Binding this MerR family transcriptional regulator from Flavobacteriales means covering a largely helical surface crowded with carboxylates. Such groups are costly to strip of water unless they receive a positive charge or a hydrogen bond in return, and the few hydrophobic side chains among them offer little else to grip. Every structure and outcome described here was computed, and none comes from a binding measurement.

Target sequence: MDTQELIIVEVFCETYQIEMTLFQDLEEFGLIETITQNNTKYIYENELSKIQKILRLQSDLNINNEGIEVVLELLNKIDNLHQEVRYLKNRLDLYE

Starting antibody Fv: VH: EVQLQESGPSLVKPSQTLSLTCSVTGDSFFRSLKSWIRKFPGNKLEYMGYIKKGNKTFYHPSLKSRISITRDTSKNQYYLQLNSVTTEDTATYYCASYYKSVWGAGTTVTVSS VL: DIVLTQSPATLSVTPGDSVSLSCRASQSVGKSLHWYQQKSHESPRLLIKYTSQLMSGIPSRFSGSGSGTDFTLSINSVETEDFGMYFCQQRWDLPYTFGGGTKLEIK

Structure prediction before any mutation:
């Protein structure tokens, strides 16, 4: 059974000095996923890397939500292409 | 440009199920949070619930036993189902998208015998 | 539930007047307070999100202020197109709630 650790959103925002309204905007746009248990909102720990990347794009580069989504999609496509190249190289090595 | 349009019956009998569809155009990429809101006679607005990425939903506690919000991402459609309606469910029903803060035109549903 | 109380219930003004609409929350909503306009036979339109952030396409005569429990929507020099209903909404705590509305009407 896969057990994922949860982080309280309010604690996360306090720790990283993030305005709750900024976090809520990102969540409602669809960039950040949360879960709610007992009226408390959480994020999965394994999502921290993605969330921190989103926050850097917003805060450091001043990219709006639309731009952030496009950047994340493009990064995902690059990663998929990179894996396809590795796959094809491995197949070529089998024929050499 | 994002556009939302509600569709469904304008008249529903008490104890039946109200089923509404929200058709979304211009927002197939960002799939932001989608909400259902209703406006009662007398201009009172009630937030009924939402569906967001990952099919995560929230339902207003007073409706939780009889409401269902679902979606079909291939059709870019969002659905409201409200069971066991009464005359107190008579309202104008809106769907809304967080992206671009767009509301549909609304559909008025009357619950009466 | 967080109750939002809007005042006044009705505000009668002449075009060119400047007005302020009040929204008071039963508990703090931080800055997650949003303002909508609804004209007759239209759907609500978001004017201001997060207390003071003016939405694209909304005239600069609209502004918002406040925090915590007390919020104000201001209209500098009301135009004839501004008459209608105004609602505040909190999105701080579930369930999200709306105020009862303020009707802005011509005197």
């Amino acid at each position: 059974m896969d057990t994922q650790e949860l982080i309280i959103v309010e604690v996360f925002c306090e720790t990283y000095q993030i305005e709750m309204t900024l976090f809520q905007d990102l969540e409602e746009f669809g960039l950040i996923e949360t879960i709610t248990q007992n009226n408390t909102k959480y994020i999965y720990e394994n999502e921290l890397s993605k969330i921190q990347k989103i926050l850097r794009l917003q805060s450091d580069l001043n990219i709006n939500n639309e731009g952030i989504e496009v950047v994340l999609e493009l990064l995902n496509k690059i990663d998929n292409l990179h894996q396809e190249v590795r796959y094809l190289k491995n197949r070529l090595d089998l024929y050499e | 440009e994002v556009q939302l349009q509600e569709s469904g019956p304008s008249l529903v009998k008490p104890s039946q199920t109200l089923s509404l569809t929200c058709s979304v155009t211009g927002d197939s990429f960002f799939r932001s949070l989608k909400s259902w809101i209703r406006k009662f006679p007398g201009n009172k607005l009630e937030y009924m619930g939402y569906i967001k990425k990952g099919n995560k939903t929230f339902y207003h506690p007073s409706l939780k036993s009889r409401i269902s919000i679902t979606r079909d991402t291939s059709k870019n459609q969002y659905y409201l189902q409200l069971n066991s309606v009464t005359t107190e469910d008579t309202a104008t029903y809106y769907c809304a998208s967080y992206y671009k803060s767009v509301w549909g035109a609304g559909t008025t549903v009357t619950v009466s015998s | 539930d967080i109750v939002l109380t809007q005042s006044p219930a009705t505000l009668s003004v002449t075009p060119g007047d400047s007005v302020s609409l009040s929204c008071r929350a039963s508990q703090s909503v931080g800055k997650s307070l949003h303002w909508y306009q609804q004209k007759s036979h239209e759907s609500p339109r978001l004017l201001i999100k997060y207390t003071s952030q003016l939405m694209s396409g909304i005239p600069s005569r609209f502004s918002g202020s406040g925090s915590g429990t007390d919020f104000t929507l201001s209209i500098n020099s009301v135009e004839t197109e501004d008459f209608g209903m105004y609602f505040c909404q909190q999105r701080w705590d579930l369930p999200y709630t709306f105020g009862g509305g303020t009707k802005l009407e011509i005197k």

H: and L: mark the binder's heavy and light chains, each numbered sequentially rather than by an antibody scheme, and unprefixed residues belong to the target. In the starting model, H:Lys52, H:Lys53 and L:Arg91 formed salt bridges with Glu27, Glu69 and Glu28 respectively, while H:Tyr98 and L:Tyr50 lay against Asp25. Each mutant was built on and compared with the incumbent, the best design up to that point.

## Mutant 1

H:Lys100His, in CDR-H3, was predicted to bind worse and was dropped. The lysine had only grazed Glu66, and the mutant could not be placed confidently on the target. Histidine is shorter and mostly neutral, so a loss of attraction to the acidic surface is a plausible cause.

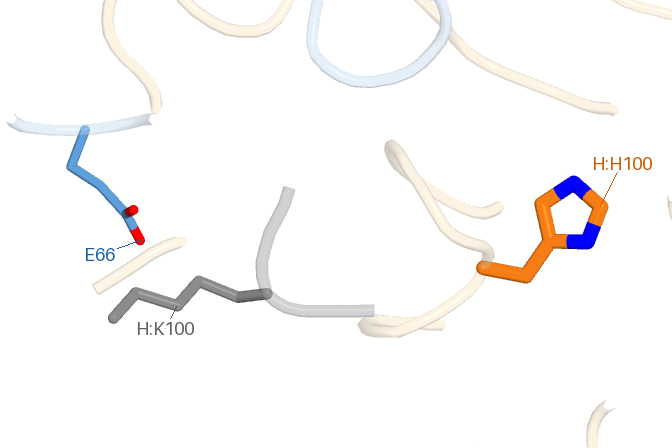
H:Lys100His near Glu66, laid onto the incumbent's pose, with the old side chain gray, the new one orange and the target blue. Throughout, dashed lines are the polar contacts of just the one model drawn; only those that persist from model to model count as bonds in the text.

## Mutant 2

H:Lys53Trp/L:Tyr50Leu ranked worse and gave no reliable pose. In CDR-H2, tryptophan removed the charge that had paired with Glu69. In CDR-L2, leucine replaced a tyrosine that had packed against Thr21 and Asp25 and hydrogen-bonded to the Asp25 backbone. Either loss could have been responsible.

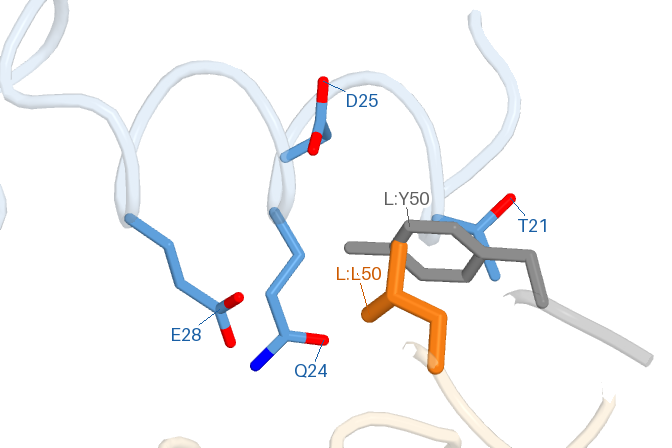
L:Tyr50Leu with Thr21, Gln24, Asp25 and Glu28.

## Mutant 3

With H:Leu33Arg/L:Gln27Leu, computed binding went up, and this became the incumbent. In CDR-H1, H:Leu33 had packed on Glu28 and shared a backbone hydrogen bond with it, whereas the arginine only brushed Glu27 and Glu28. L:Leu27, in CDR-L1, gained a faint contact with Asn39.

Larger changes lay elsewhere. H:Lys52 now paired with Glu33 and H:Lys53 with Glu73, and the L:Ser28 backbone bonded to Asn39, while hydrogen bonds to Gln24 and the packing of H:Tyr98 on Asp25 were lost. Added positive charge may have helped, but neither mutation was tested alone.

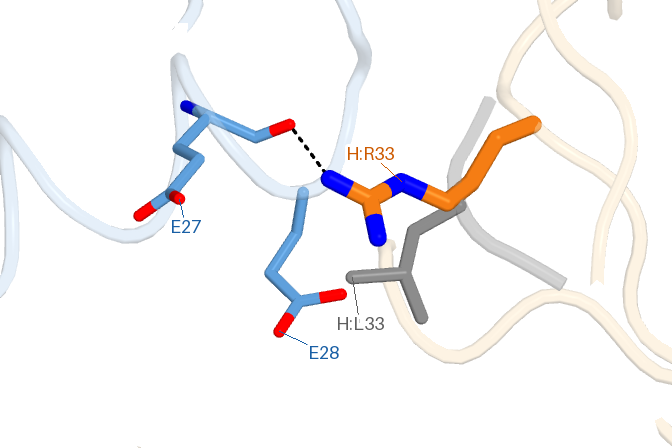
H:Leu33Arg beside Glu27 and Glu28.

## Mutant 4

H:Ser32Tyr/H:Tyr99Phe/L:Tyr50Asp ranked far worse, with no dependable pose. H:Ser32 and H:Tyr99 had been in marginal contact with Phe29 and Glu66 respectively, but L:Tyr50 had rested on Thr21, Gln24 and Asp25. An aspartate there would give up that packing and face a like charge, and the bulk added at H:32 may also have hurt.

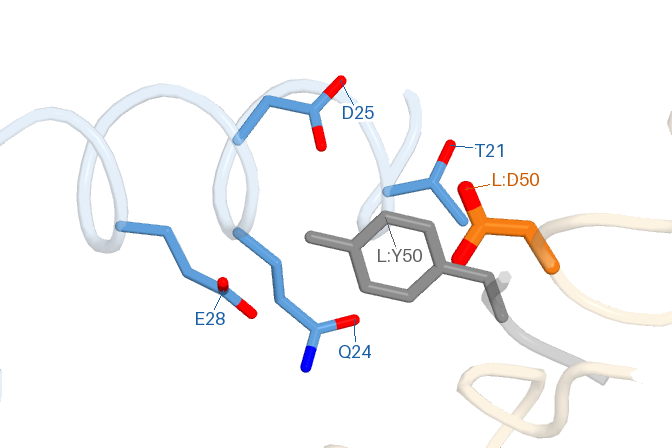
L:Tyr50Asp among Thr21, Gln24, Asp25 and Glu28.

## Mutant 5

Computed binding went down for H:Lys53Gly/L:Ser32Pro/L:Trp92Arg. In CDR-L3, the tryptophan had packed on Lys41 and made hydrogen bonds with Asn39 and Lys41, while the arginine found no stable partner. Positive charge may be poorly suited to this patch beside a target lysine.

H:Gly53 also forfeited the Glu73 salt bridge, and L:Pro32 skimmed Gln24 as the serine had. Bonds from L:Ser28 to Asn39 and from L:Gln53 to Thr21 disappeared too. New contacts, including a bridge from H:Arg31 to Glu69, evidently did not compensate.

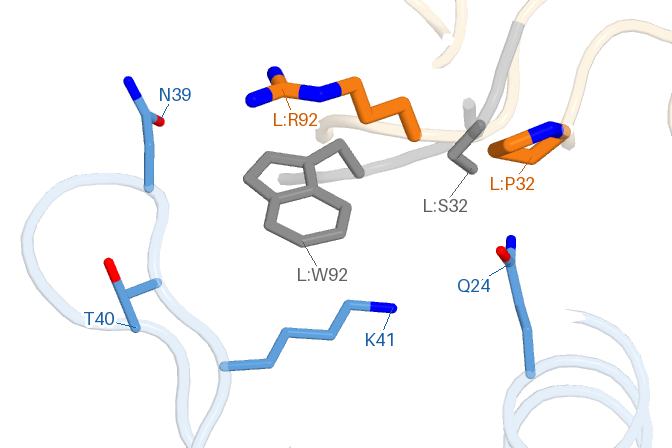
L:Trp92Arg and L:Ser32Pro with Gln24, Asn39, Thr40 and Lys41.

## Mutant 6

H:Tyr99Gly left the ranking about where it was and was not adopted. The tyrosine had only just reached Glu66, and glycine made no lasting contact. Since a whole aromatic ring could go at no evident cost, it was probably contributing little.

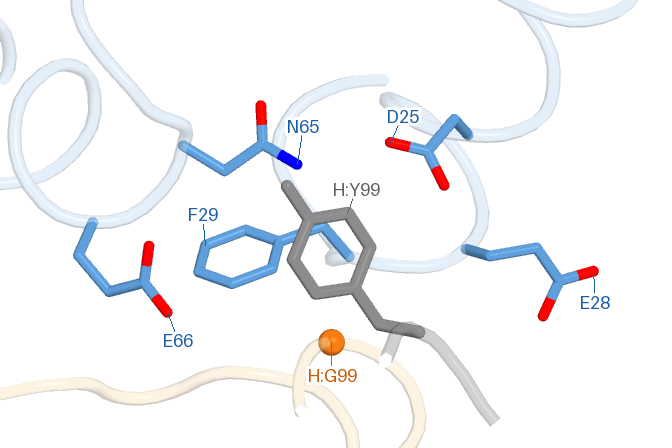
H:Tyr99Gly with Asp25, Glu28, Phe29, Asn65 and Glu66.

## Mutant 7

L:Leu27Phe/L:Ser28Leu was predicted to bind worse, and its pose was uncertain. Both positions had faced Asn39, L:Leu27 loosely and L:Ser28 through a backbone hydrogen bond. Leucine could in principle keep that bond, so the contacts offer no direct explanation, though larger hydrophobic groups may have disturbed the loop.

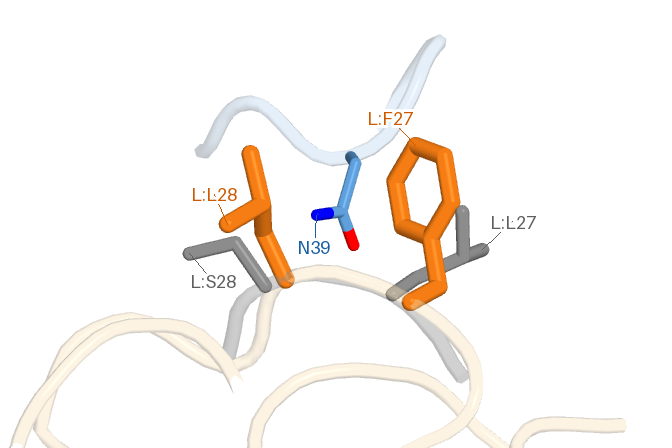
L:Ser28Leu and L:Leu27Phe near Asn39, superimposed on the incumbent's pose.

## Mutant 8

For H:Ser32Ile/L:Tyr50Phe/L:Trp92Gln, computed binding fell sharply and no convincing pose emerged. Isoleucine put a branched side chain near Phe29, phenylalanine removed the hydroxyl from the ring lying on Thr21, Gln24 and Asp25, and glutamine replaced the indole at Asn39 and Lys41. The damage could not be assigned to any one of them.

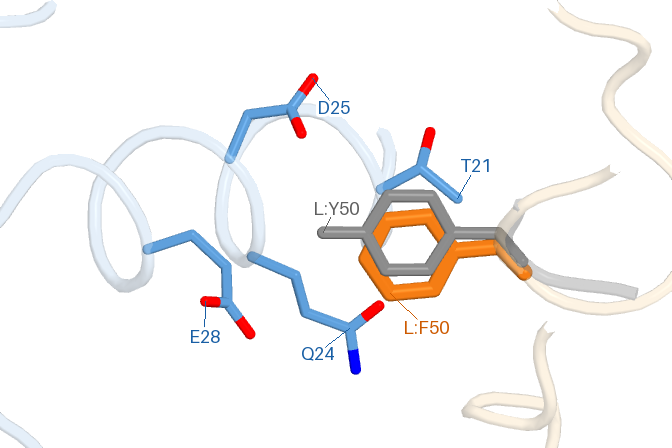
L:Tyr50Phe with Thr21, Gln24, Asp25 and Glu28, laid onto the incumbent's pose.

## Mutant 9

H:Lys52Asn/H:Tyr99Pro ranked about level with the incumbent, which stayed. Asparagine gave up the Glu33 salt bridge, the bridge from H:Lys53 to Glu73 went as well, and H:Tyr98 stopped packing on Glu28. Proline, however, settled against Glu28 and Phe29. Either this packing offset the losses or those bridges had been worth little.

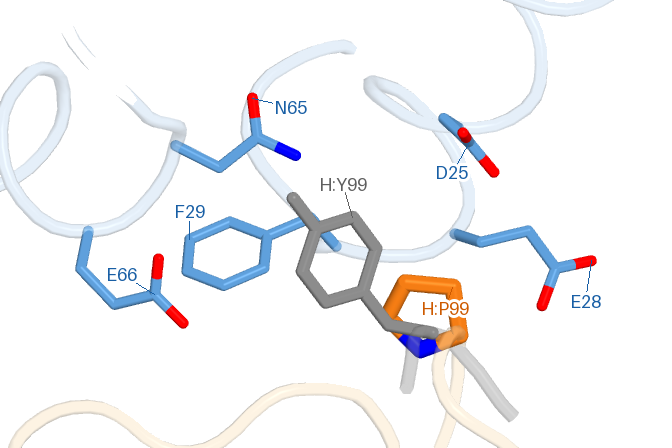
H:Tyr99Pro with Asp25, Glu28, Phe29, Asn65 and Glu66.

## Mutant 10

H:Lys56Asn/L:Tyr50Lys was predicted to bind far worse and could not be posed with confidence. H:Lys56, in CDR-H2, had been at the fringe of Glu33, whereas L:Tyr50 had covered Thr21, Gln24 and Asp25. Lysine might seem a natural partner for Asp25, but a flexible chain probably could not replace the ring's flat packing surface. The charge lost at H:56 may have contributed.

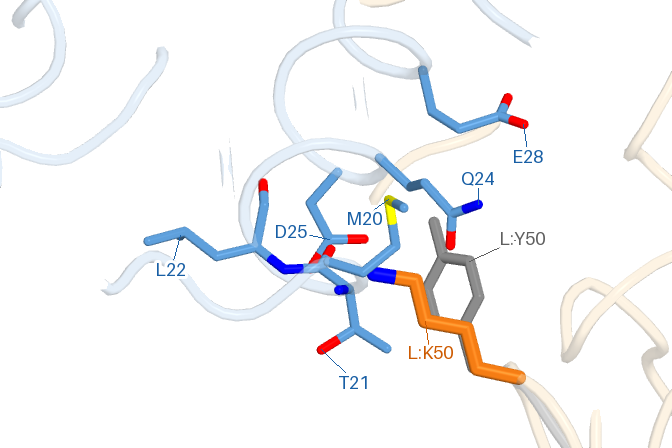
L:Tyr50Lys on the incumbent's pose, with Met20, Thr21, Leu22, Gln24, Asp25 and Glu28.

## Mutant 11

L:Gly30Arg, in CDR-L1, ranked far better and became the incumbent. Glycine had made no steady contact, but arginine packed against Glu10, formed a salt bridge with it and hydrogen-bonded to the Asn39 backbone. Elsewhere, L:Ser32 regained its bond to Gln24 and L:Gln53 lost its bond to Thr21.

The gain belonged to this single mutation. Arginine's long side chain and branched guanidinium group presumably let it engage a carboxylate and a backbone carbonyl together, without displacing any useful side chain.

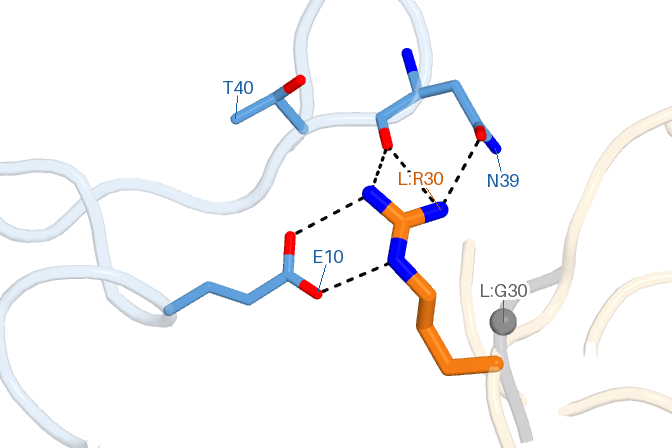
L:Gly30Arg with Glu10, Asn39 and Thr40.

## Mutant 12

Computed binding dropped with H:Arg33His/H:Tyr99Lys/L:Tyr50Arg. In the incumbent, H:Arg33 had formed a salt bridge with Glu28 and bonded to the Glu27 backbone, but histidine scarcely reached Glu28. H:Lys99 kept neither the tyrosine's packing nor its hydrogen bond at Glu66. L:Arg50 bonded to Thr21 and Gln24 yet lost contact with Asp25. Neither new positive charge found a carboxylate, which may explain why they did not make up the losses.

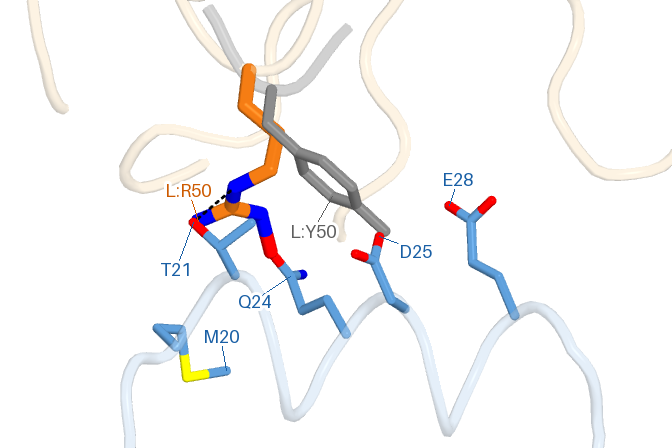
L:Tyr50Arg with Met20, Thr21, Gln24, Asp25 and Glu28.

## Mutant 13

H:Lys52Arg made no appreciable difference to predicted binding and was set aside. Arginine preserved the salt bridge with Glu33 and added some packing against it. The two basic residues appeared interchangeable at this target loop.

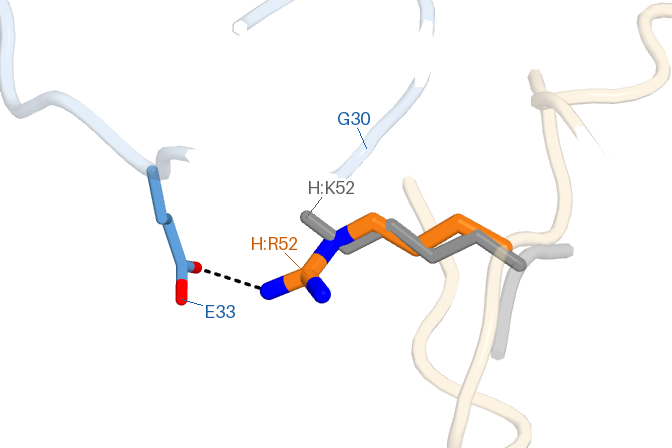
H:Lys52Arg beside Gly30 and Glu33.

## Mutant 14

H:Lys52Asp/H:Lys53Tyr/L:Arg30Asn ranked worse. H:Asp52 lost the Glu33 bridge, and H:Tyr53 exchanged the lysine's bridge, by then back on Glu69, for a glancing contact with Glu73. L:Asn30 only brushed Glu10 and Met20, without the arginine's bridge or its bond to Asn39. H:Tyr99 gained packing on Phe29, but the combined loss of positive charge probably outweighed it.

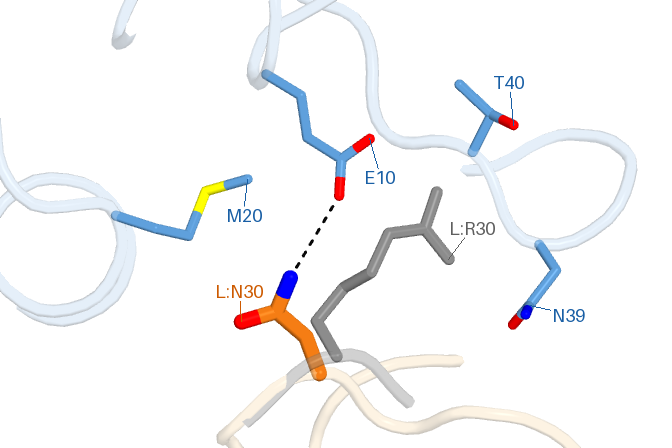
L:Arg30Asn with Glu10, Met20, Asn39 and Thr40.

## Mutant 15

H:Ser32Gly/H:Tyr99Asn/L:Thr51Ala was predicted to bind better and took over as incumbent. Where serine had barely met Phe29, H:Gly32 made a backbone-to-backbone hydrogen bond with it, perhaps because glycine allowed a closer approach. H:Asn99 left Glu66 and lightly touched Glu28 and Phe29, while H:Lys100 gained a salt bridge with Glu66.

H:Arg33 moved its bridge from Glu28 to Glu27, and H:Tyr98 lost its hydrogen bond to Asp25. L:51, in CDR-L2, had no steady contact before or after. The improvement could be credited only to the set as a whole.

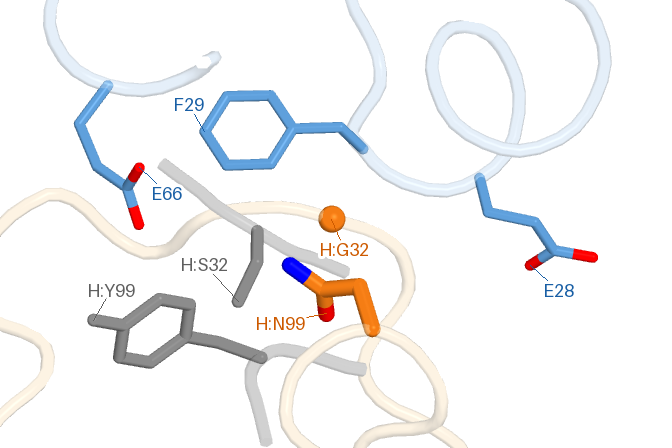
H:Ser32Gly and H:Tyr99Asn with Glu28, Phe29 and Glu66.

## Mutant 16

After H:Phe29Tyr, in CDR-H1, computed binding was essentially unchanged, and the incumbent stood. Phenylalanine had no stable contact, and tyrosine merely grazed Glu69. The added hydroxyl seemed too peripheral to matter.

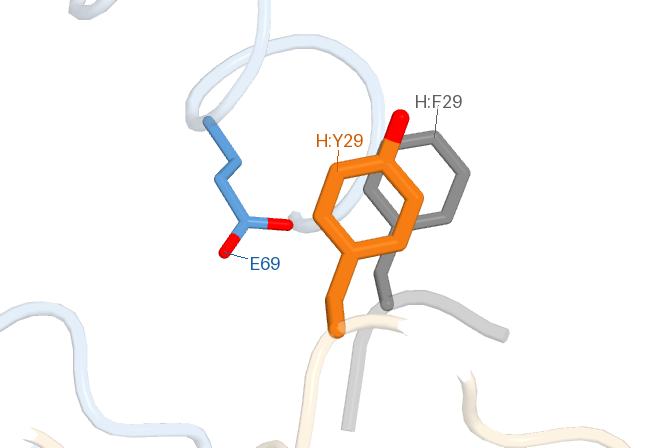
H:Phe29Tyr near Glu69.

## Mutant 17

H:Arg31Ser/H:Lys52Arg ranked about the same and was not kept. Serine retained the packing on Phe29 and Glu66 but lost the Glu69 salt bridge. H:Arg52 kept the Glu33 bridge and packed on Gly30, while H:Arg33 returned its bridge to Glu28 and bonded to the Glu27 backbone. The bridge from H:31 was apparently dispensable, or else these shifts compensated.

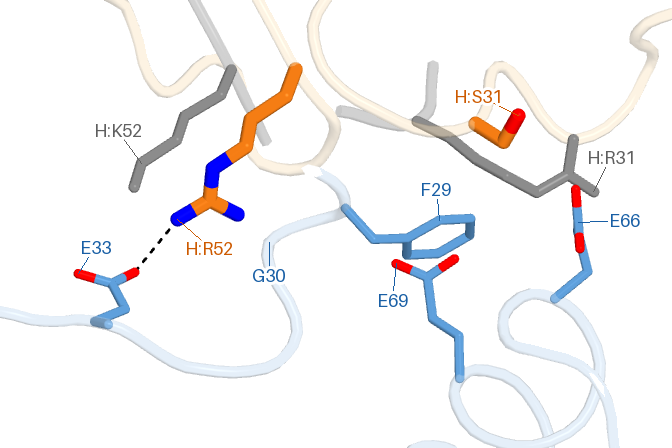
H:Arg31Ser and H:Lys52Arg with Phe29, Gly30, Glu33, Glu66 and Glu69.

## Mutant 18

H:Phe29Tyr/H:Lys52Arg was predicted to bind about as well as the incumbent, which was retained. H:Tyr29, like the phenylalanine, had no steady partner, and H:Arg52 added packing to the existing Glu33 bridge. Mutations that had been neutral separately stayed neutral together.

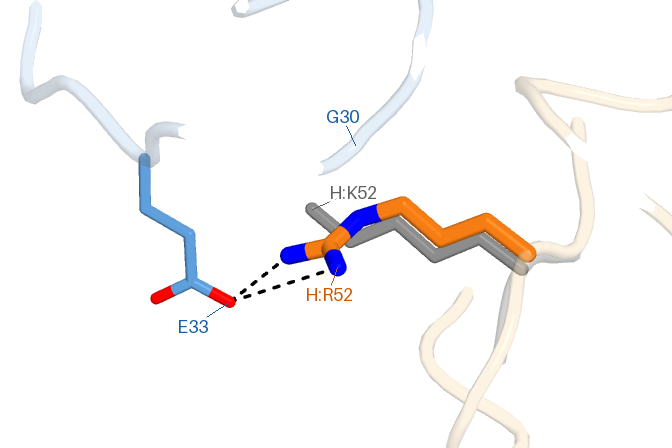
H:Lys52Arg with Gly30 and Glu33.

## The resulting design

The best design overall was mutant 15, which ranked far better than the start and had a confidently predicted interface. It carried H:Ser32Gly/H:Leu33Arg/H:Tyr99Asn/L:Gln27Leu/L:Gly30Arg/L:Thr51Ala.

Final sequence: VH: EVQLQESGPSLVKPSQTLSLTCSVTGDSFFRGRKSWIRKFPGNKLEYMGYIKKGNKTFYHPSLKSRISITRDTSKNQYYLQLNSVTTEDTATYYCASYNKSVWGAGTTVTVSS VL: DIVLTQSPATLSVTPGDSVSLSCRASLSVRKSLHWYQQKSHESPRLLIKYASQLMSGIPSRFSGSGSGTDFTLSINSVETEDFGMYFCQQRWDLPYTFGGGTKLEIK

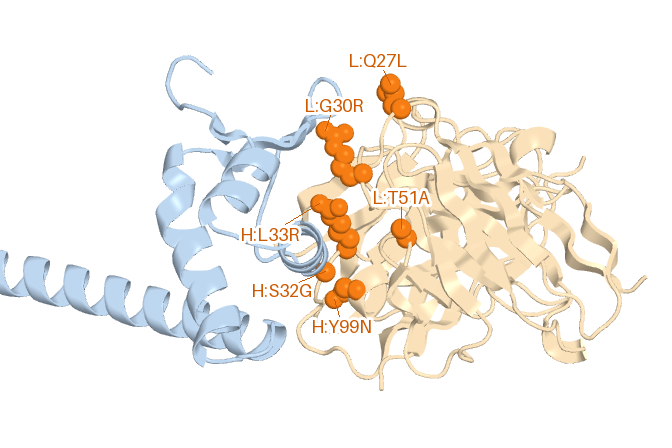
The final complex, with the target pale blue, the binder pale orange and the side chains that differ from the start as orange spheres.

## What the target wants

The predictions favored basic side chains placed within reach of particular carboxylates. The clearest case was arginine at L:30, spanning Glu10 and the Asn39 backbone. In the final model, H:Arg33 also met Glu27, H:Lys52 and H:Lys56 met Glu33, H:Arg31 and H:Lys53 met Glu69, H:Lys100 met Glu66, L:Lys49 met Asp25, and L:Arg91 met Glu28. These were probably unequal in value: histidine at H:100 ranked worse, whereas mutants lacking the charge at H:31 or H:52 could hold their rank.

The predictions also favored keeping L:Tyr50 over Thr21, Gln24 and Asp25, and L:Trp92 against Glu10, Met20, Gln24, Asn39 and Lys41. Every mutant that replaced either aromatic, or H:Lys53, ranked worse, although each carried other mutations too. Glycine appeared to suit H:32, next to the Phe29 backbone, while H:99 did not need its ring and conservative swaps at H:29 and H:52 gained nothing.

On this evidence, the changes to avoid are bulk at H:32, larger hydrophobic residues at L:27 and L:28 together, acidic residues facing the target's carboxylates, and positive charge bought at the expense of a well-packed aromatic.